# Single-residue swaps in a minibinder against a Burkholderiales immunity protein

The starting design is a 71-residue helical minibinder that rests its second and third helices against the target, an immunity protein 40 domain-containing protein from Burkholderiales. All structures and outcomes described here are computed predictions, not experimental measurements.

Target sequence: MSISKVLELYARSGRSLIDNGLNEAALPIAVAETALELFAQQRWRVLGGDVYHLTEDGRFESTYEDWFYEGDDVDASITVARDFIRSLNGRTGYVVFVVAEK

Starting binder sequence: RPLTEEERTRYGGRQLTEEQKRELVRAMLELSELVPDERVLEGARDLFNALGIADDVIEELLRRFREIKAQ

The two are predicted to dock like this:
């Protein structure tokens, strides 16, 4: 299994939420569709995600925008996620993805 | 929204086989040829969290990477 491109995306663009007490990582919305293409190439289901903004103090604050996918189809999960990301209309912000390896 | 502890366990609070661990460490080593080791470690932690890997397994993977790089 090669996951090096996904790992590189998180290494270059990811941010940890550990300061919020969460063991999660966020990606800028601007690279979220790139992440979805990589997840699809790995055949991962995207189970959902949450949207945050980054304050000037460097802390994440939830926008309370989220989505879930509860099915078992990789391509459908990517489509649902992509539609959600596009609904954000390219604004500044971050997305935490939750994925499952198949 | 952030997953609850129960949801993390359900989706991937899992242990990994040795083969899976070796594949992930190999990917980290490959990436370390392109970016500094510290960025590899941070990116890998972020990805492993997204994959739902248990925290103790994540620290084991990062430790293996560091040990190999120290050789």
């Amino acid at each position: 299994m090669s996951i090096s491109k996904v790992l590189e995306l998180y290494a270059r663009s990811g941010r940890s939420l550990i300061d919020n007490g969460l063991n999660e990582a966020a990606l800028p919305i601007a690279v979220a569709e790139t992440a979805l293409e990589l997840f699809a190439q790995q055949r991962w289901r995207v189970l959902g995600g949450d949207v945050y903004h980054l304050t000037e103090d460097g802390r994440f604050e939830s926008t309370y925008e989220d989505w879930f996918y509860e099915g078992d189809d990789v391509d459908a999960s990517i489509t649902v996620a992509r539609d959600f990301i596009r609904s954000l209309n390219g604004r500044t912000g971050y997305v935490v993805f939750v994925v499952a390896e198949k | 929204r952030p997953l609850t502890e129960e949801e993390r366990t359900r989706y991937g609070g899992r242990q990994l086989t040795e083969e899976q661990k070796r594949e992930l460490v190999r990917a980290m080593l490959e990436l370390s040829e392109l970016v500094p080791d510290e960025r590899v470690l941070e990116g890998a932690r972020d990805l492993f969290n997204a994959l739902g890997i248990a925290d103790d397994v994540i620290e084991e993977l990062l430790r293996r990477f560091r040990e190999i790089k120290a050789q």

From binder helix 2, Leu24, Met28 and Leu31 lie along target Ile3, Leu7 and Glu8. From helix 3, Asp46, Leu47 and Leu51 cover a patch that includes target Tyr10 and Trp44, while binder Asn49 hydrogen-bonds to target Asn23. Each variant swaps one binder residue in the running best, which is initially this design.

## 1. Leu47Tyr

Leu47, in helix 3, packs against target Ile3, Val6, Leu7, Tyr10 and Trp44. Predicted affinity for the Leu47Tyr variant goes down. No reliable pose emerges, possibly because this hydrophobic patch cannot accommodate a rigid ring with a polar tip.

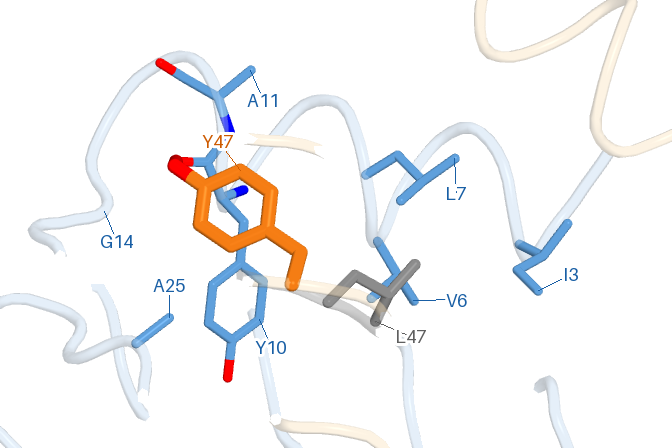
Leu47Tyr, with the old side chain in gray, the new one in orange, and target residues including Val6, Leu7 and Tyr10 in blue. The close-ups each come from a single predicted structure, whose polar contacts are dashed; a bond that most other predictions lack is treated as absent in the text.

## 2. Glu23Lys

Glu23, in helix 2, makes no lasting contact with the target. With Glu23Lys in place, predicted engagement is worse than for the running best. The binder's placement becomes uncertain, and the contacts do not explain why.

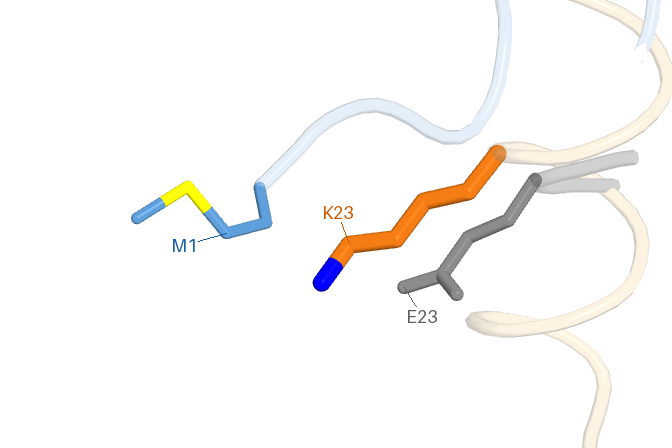
Glu23Lys, shown with target Met1.

## 3. Arg1Tyr

Arg1, in the N-terminal loop, rests on target Phe68. The Arg1Tyr variant is predicted to bind less tightly than the running best. It has no dependable pose, which suggests that an aromatic ring cannot stand in for the flexible, charged arginine.

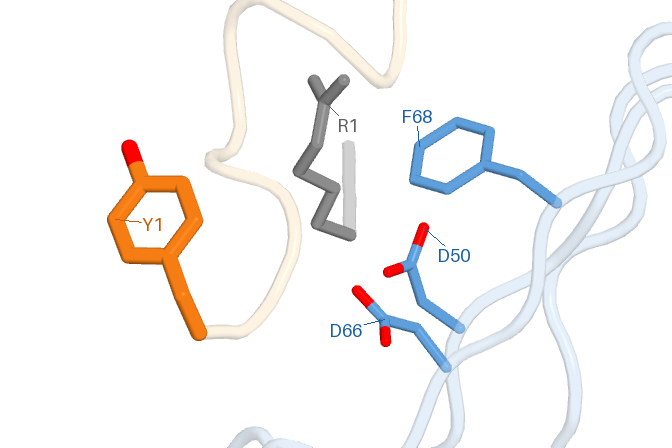
Arg1Tyr overlaid on the earlier pose, with target Asp50, Asp66 and Phe68.

## 4. Asp55Thr

Asp55, in helix 4, only grazes target Asn23. Predicted affinity for the Asp55Thr variant falls. The complex is no longer well defined, an effect that so marginal a contact does not explain.

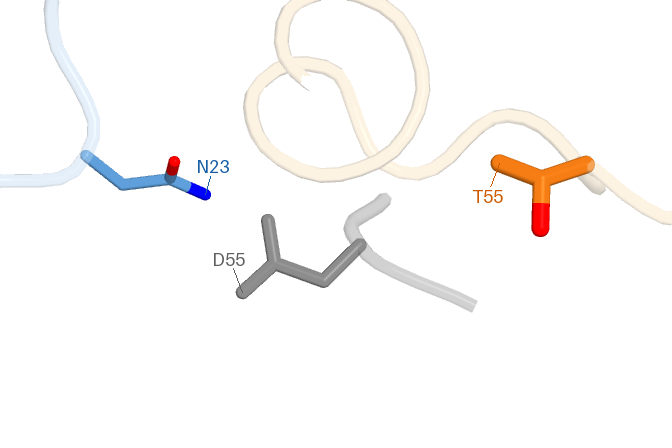
Asp55Thr overlaid on the earlier pose, with target Asn23.

## 5. Arg1Val

This swap puts a short, branched side chain where Arg1 meets target Phe68. With Arg1Val in place, the target is expected to be engaged less well. The pose is again uncertain. Tyrosine and valine both remove a positive charge, which may matter near target Asp50 and Asp66.

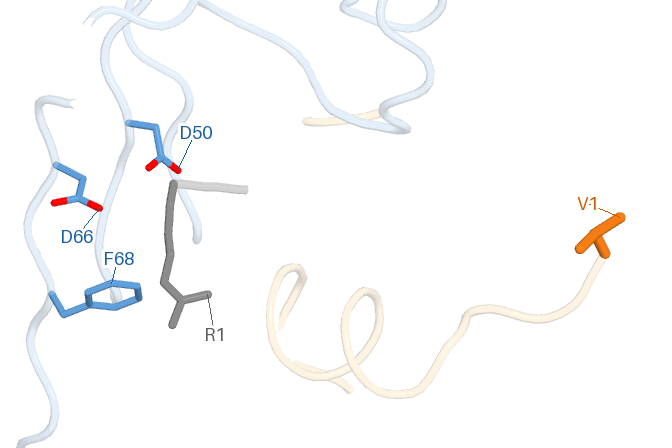
Arg1Val overlaid on the earlier pose, with target Asp50, Asp66 and Phe68.

## 6. Leu24Lys

Leu24, in helix 2, sits against target Ile3. The modelled Leu24Lys complex is less tight than that of the running best. No convincing arrangement is found, plausibly because a charged amine is a poor partner for isoleucine.

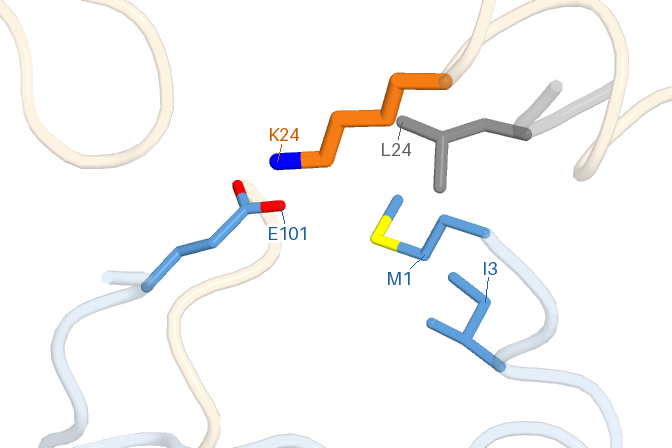
Leu24Lys overlaid on the earlier pose, with target Met1, Ile3 and Glu101.

## 7. Asp46Gly

Asp46, in helix 3, lies against target Tyr10 and Ala25. Predicted affinity for the Asp46Gly variant rises sharply, and it becomes the running best. Glycine only brushes those residues, while binder Asn49 gains a hydrogen bond to the backbone of target Asn23. Removing the side chain probably relieves crowding and avoids burying a carboxylate, letting the helix settle.

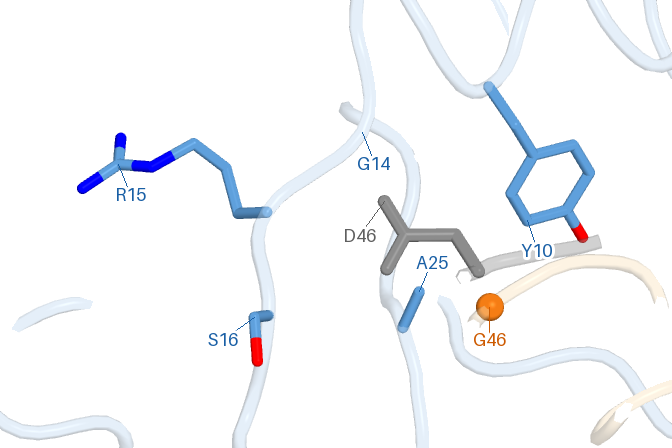
Asp46Gly, shown with target Tyr10, Gly14, Arg15, Ser16 and Ala25.

## 8. Ala50Val

Ala50, in helix 3, shares a main-chain hydrogen bond with target Val99. With Ala50Val in place, modelled engagement is worse than for the running best. Valine packs against Val99, but binder Pro2 and Leu51 lose their packing with target Val98 and Val99, respectively. The branched side chain may hold the binder away from this strand.

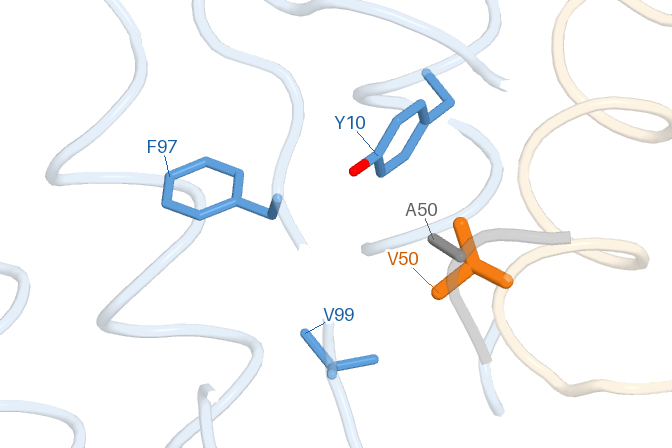
Ala50Val, shown with target Tyr10, Phe97 and Val99.

## 9. Leu31Val

Leu31, in helix 2, contacts target Leu7 and Glu8. The Leu31Val variant is predicted to bind more tightly than the running best and takes its place. Valine keeps both contacts and adds target Ser4. Binder Glu30 gains a hydrogen bond to that serine and binder Arg39 packs against target Ala11, although binder Arg8 loses its salt bridge to target Glu24. The shorter side chain likely allows a closer fit to the target helix.

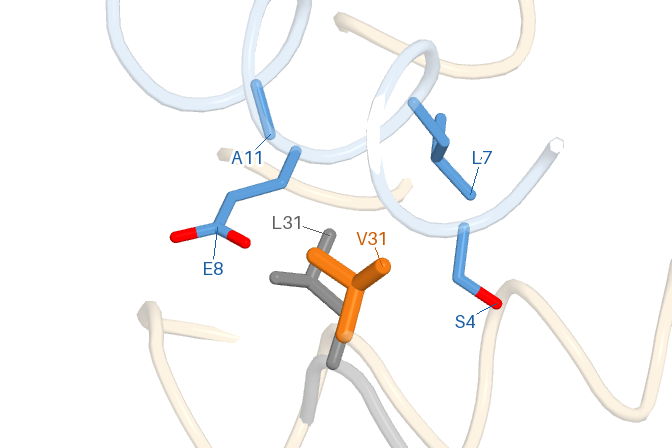
Leu31Val, shown with target Ser4, Leu7, Glu8 and Ala11.

## 10. Ala44Leu

Ala44, in helix 3, lightly touches target Leu7. Predicted affinity for the Ala44Leu variant drops steeply. The new leucine packs against Leu7, while binder Met28 loses its hold there, suggesting that the added bulk displaces an existing contact.

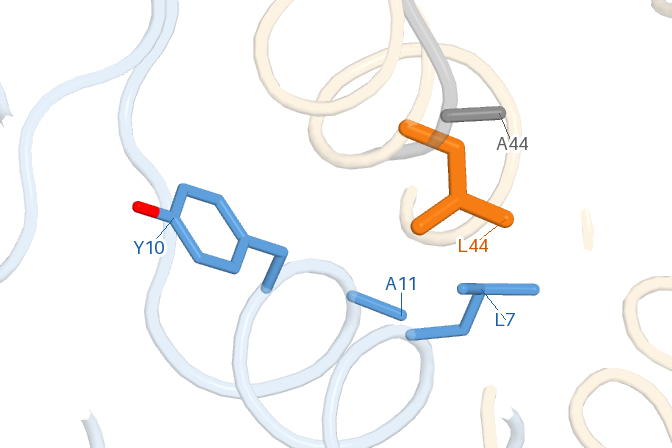
Ala44Leu, shown with target Leu7, Tyr10 and Ala11.

## 11. Val40Asp

Val40, in helix 3, skims target Leu7 and Ala11. With Val40Asp in place, computed engagement is far worse. Aspartate retains only the faint contact with Ala11. Binder Leu34 gains a backbone hydrogen bond to target Arg12, and binder Val35 meets target Ala11, but the cost of a charge beside nonpolar surface probably outweighs both.

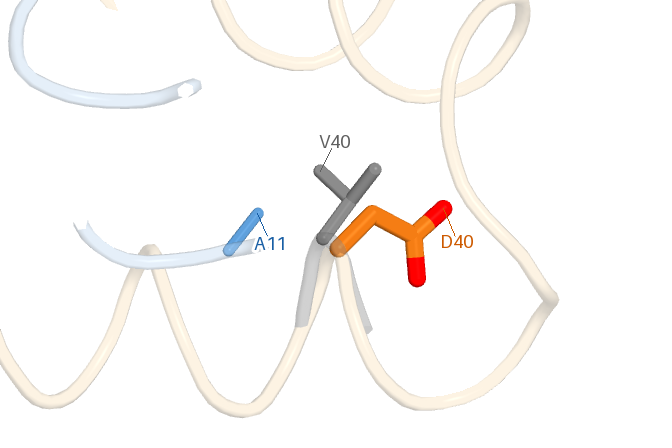
Val40Asp, shown with target Ala11.

## 12. Pro2Ile

Pro2, in the N-terminal loop, is just within reach of target Glu24 and Asp50. The Pro2Ile variant is expected to bind about as tightly as the running best and is not carried forward. Isoleucine finds no consistent partner, while binder Leu24 picks up packing with target Ile3. The proline side chain seems to contribute little.

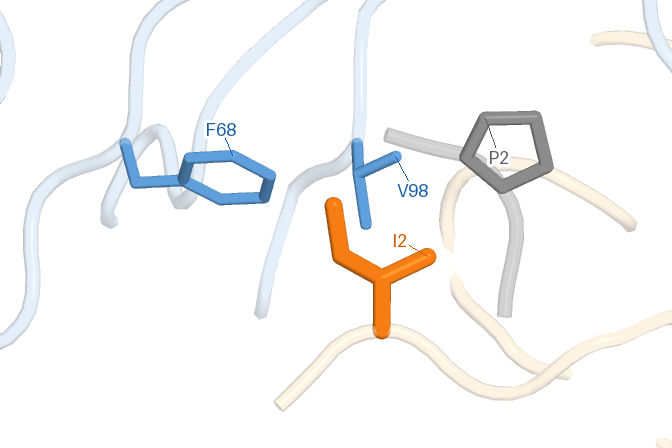
Pro2Ile, with the old binder overlaid on the new pose, alongside target Phe68 and Val98.

## 13. Glu23His

Glu23 still has no regular partner on the target. Predicted affinity for the Glu23His variant stays about the same, and the running best is unchanged. Histidine just reaches target Ile3. It may be a milder change than the charge reversal of lysine, though the two swaps are made in different backgrounds.

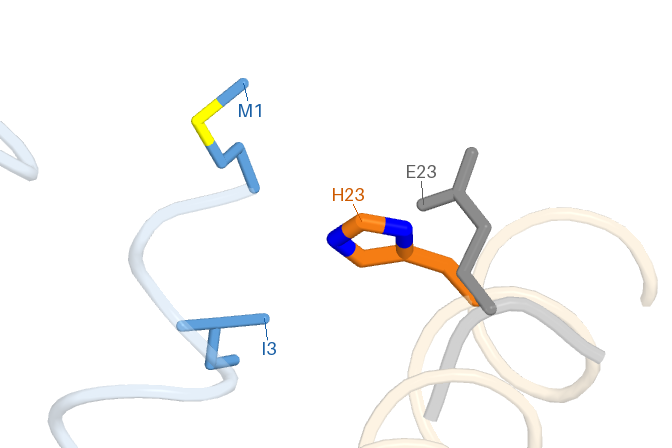
Glu23His, shown with target Met1 and Ile3.

## 14. Arg8Tyr

Arg8, in helix 1, now makes only glancing contact with target Glu24. With Arg8Tyr in place, the target is predicted to be engaged far less well. Tyrosine forms no stable contact, and binder Glu42 loses its packing with target Ser16. Arginine may supply a longer-range attraction, but the contacts alone do not account for so large a loss.

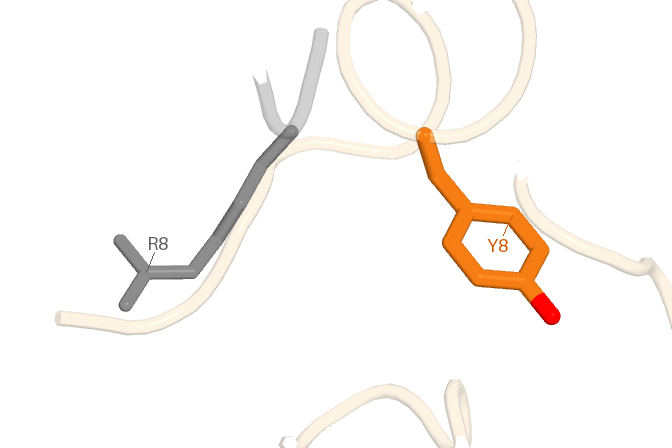
Arg8Tyr, with the old binder overlaid on the new pose and no target residue near enough to draw.

## 15. Leu47Met

In the running best, Leu47 nestles among target Val6, Leu7, Tyr10 and Trp44. The modelled Leu47Met complex is about equally tight, and leucine is retained. Methionine keeps the same partners, presumably because a flexible nonpolar chain can adapt where tyrosine cannot.

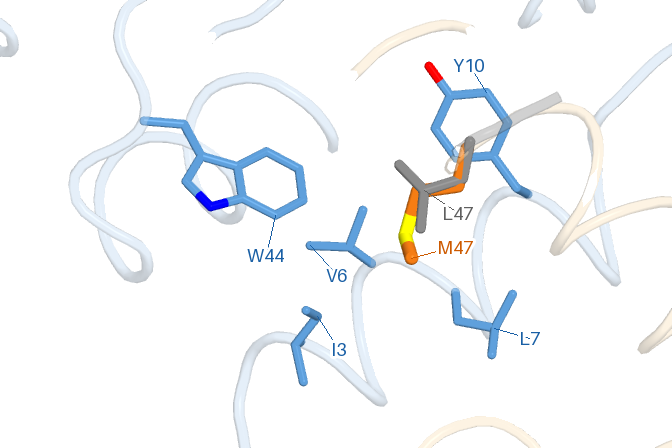
Leu47Met, shown with target Ile3, Val6, Leu7, Tyr10 and Trp44.

## 16. Gly43Trp

Gly43, in helix 3, grazes target Leu7, Tyr10 and Ala11. Predicted affinity for the Gly43Trp variant falls sharply. Tryptophan packs against these residues, and binder Leu34 meets target Glu8. However, binder Met28, Val31 and Arg39 lose their packing with target Leu7, Ser4 and Ala11, respectively. The large ring probably wedges the helices apart.

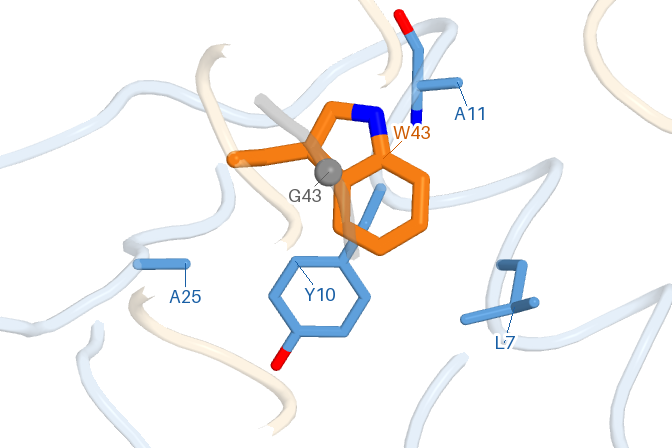
Gly43Trp, shown with target Leu7, Tyr10, Ala11 and Ala25.

## 17. Gly46Arg

Gly46 lightly contacts target Tyr10, Asn23 and Ala25. With Gly46Arg in place, predicted engagement is far worse than for the running best. Arginine hydrogen-bonds to the backbone of target Gly14 and rests on Ala25. Meanwhile, binder Arg39 and Glu42 lose their packing with target Ala11 and Ser16, and binder Ala50 loses its main-chain bond to target Val99. Since both aspartate and arginine fare much worse than glycine, limited room is a likelier cause than the sign of the charge.

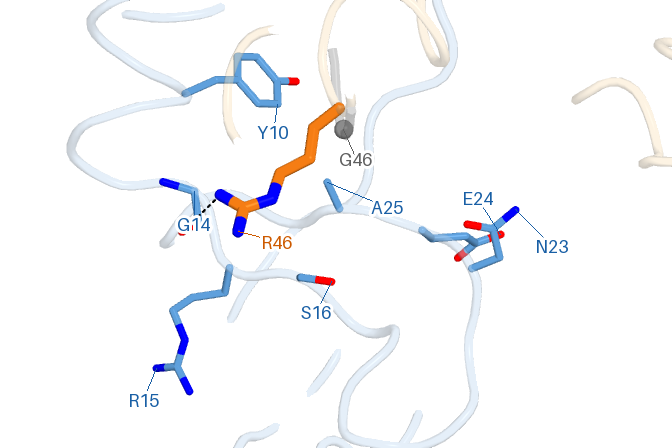
Gly46Arg, shown with target residues including Tyr10, Gly14, Asn23 and Ala25.

## The overall best design

The best design carries Asp46Gly and Leu31Val and is predicted to bind far better than the start, with a confidently modelled interface.

Final binder sequence: RPLTEEERTRYGGRQLTEEQKRELVRAMLEVSELVPDERVLEGARGLFNALGIADDVIEELLRRFREIKAQ

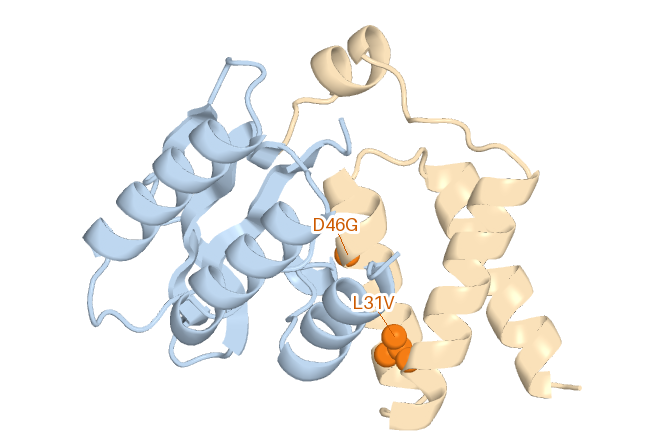
The final complex, with the target in pale blue, the binder in pale orange, and the Leu31Val and Asp46Gly sites as orange spheres.

## What the target wants from a binder

The predictions favor close hydrophobic packing around target Val6, Leu7, Tyr10 and Trp44, carried by binder Met28, Val31, Leu47 and Leu51. Leucine or methionine suits binder position 47, and valine is preferred to leucine at 31. Where helix 3 approaches the target, the favored residues are small: glycine at 43 and 46, and alanine at 44 and 50, with nonpolar valine at 40.

Polar contacts surround this core in the final model. Binder Glu30 hydrogen-bonds to target Ser4, binder Arg39 to the backbone of target Ala11 and Gly14, and the binder Ala50 backbone to that of target Val99. Binder Arg14 forms a salt bridge with target Glu101. Arginine is also favored over the replacements tried at binder positions 1 and 8.

The predictions argue against extra bulk at binder positions 43, 44, 46 and 50, tyrosine at 47, lysine at 24 and aspartate at 40. For less clear reasons, they also disfavor lysine at 23 and threonine at 55. On this closely fitted surface, a larger side chain often gains a contact of its own at the expense of others, so the predictions favor leaving room for the helices to lie close.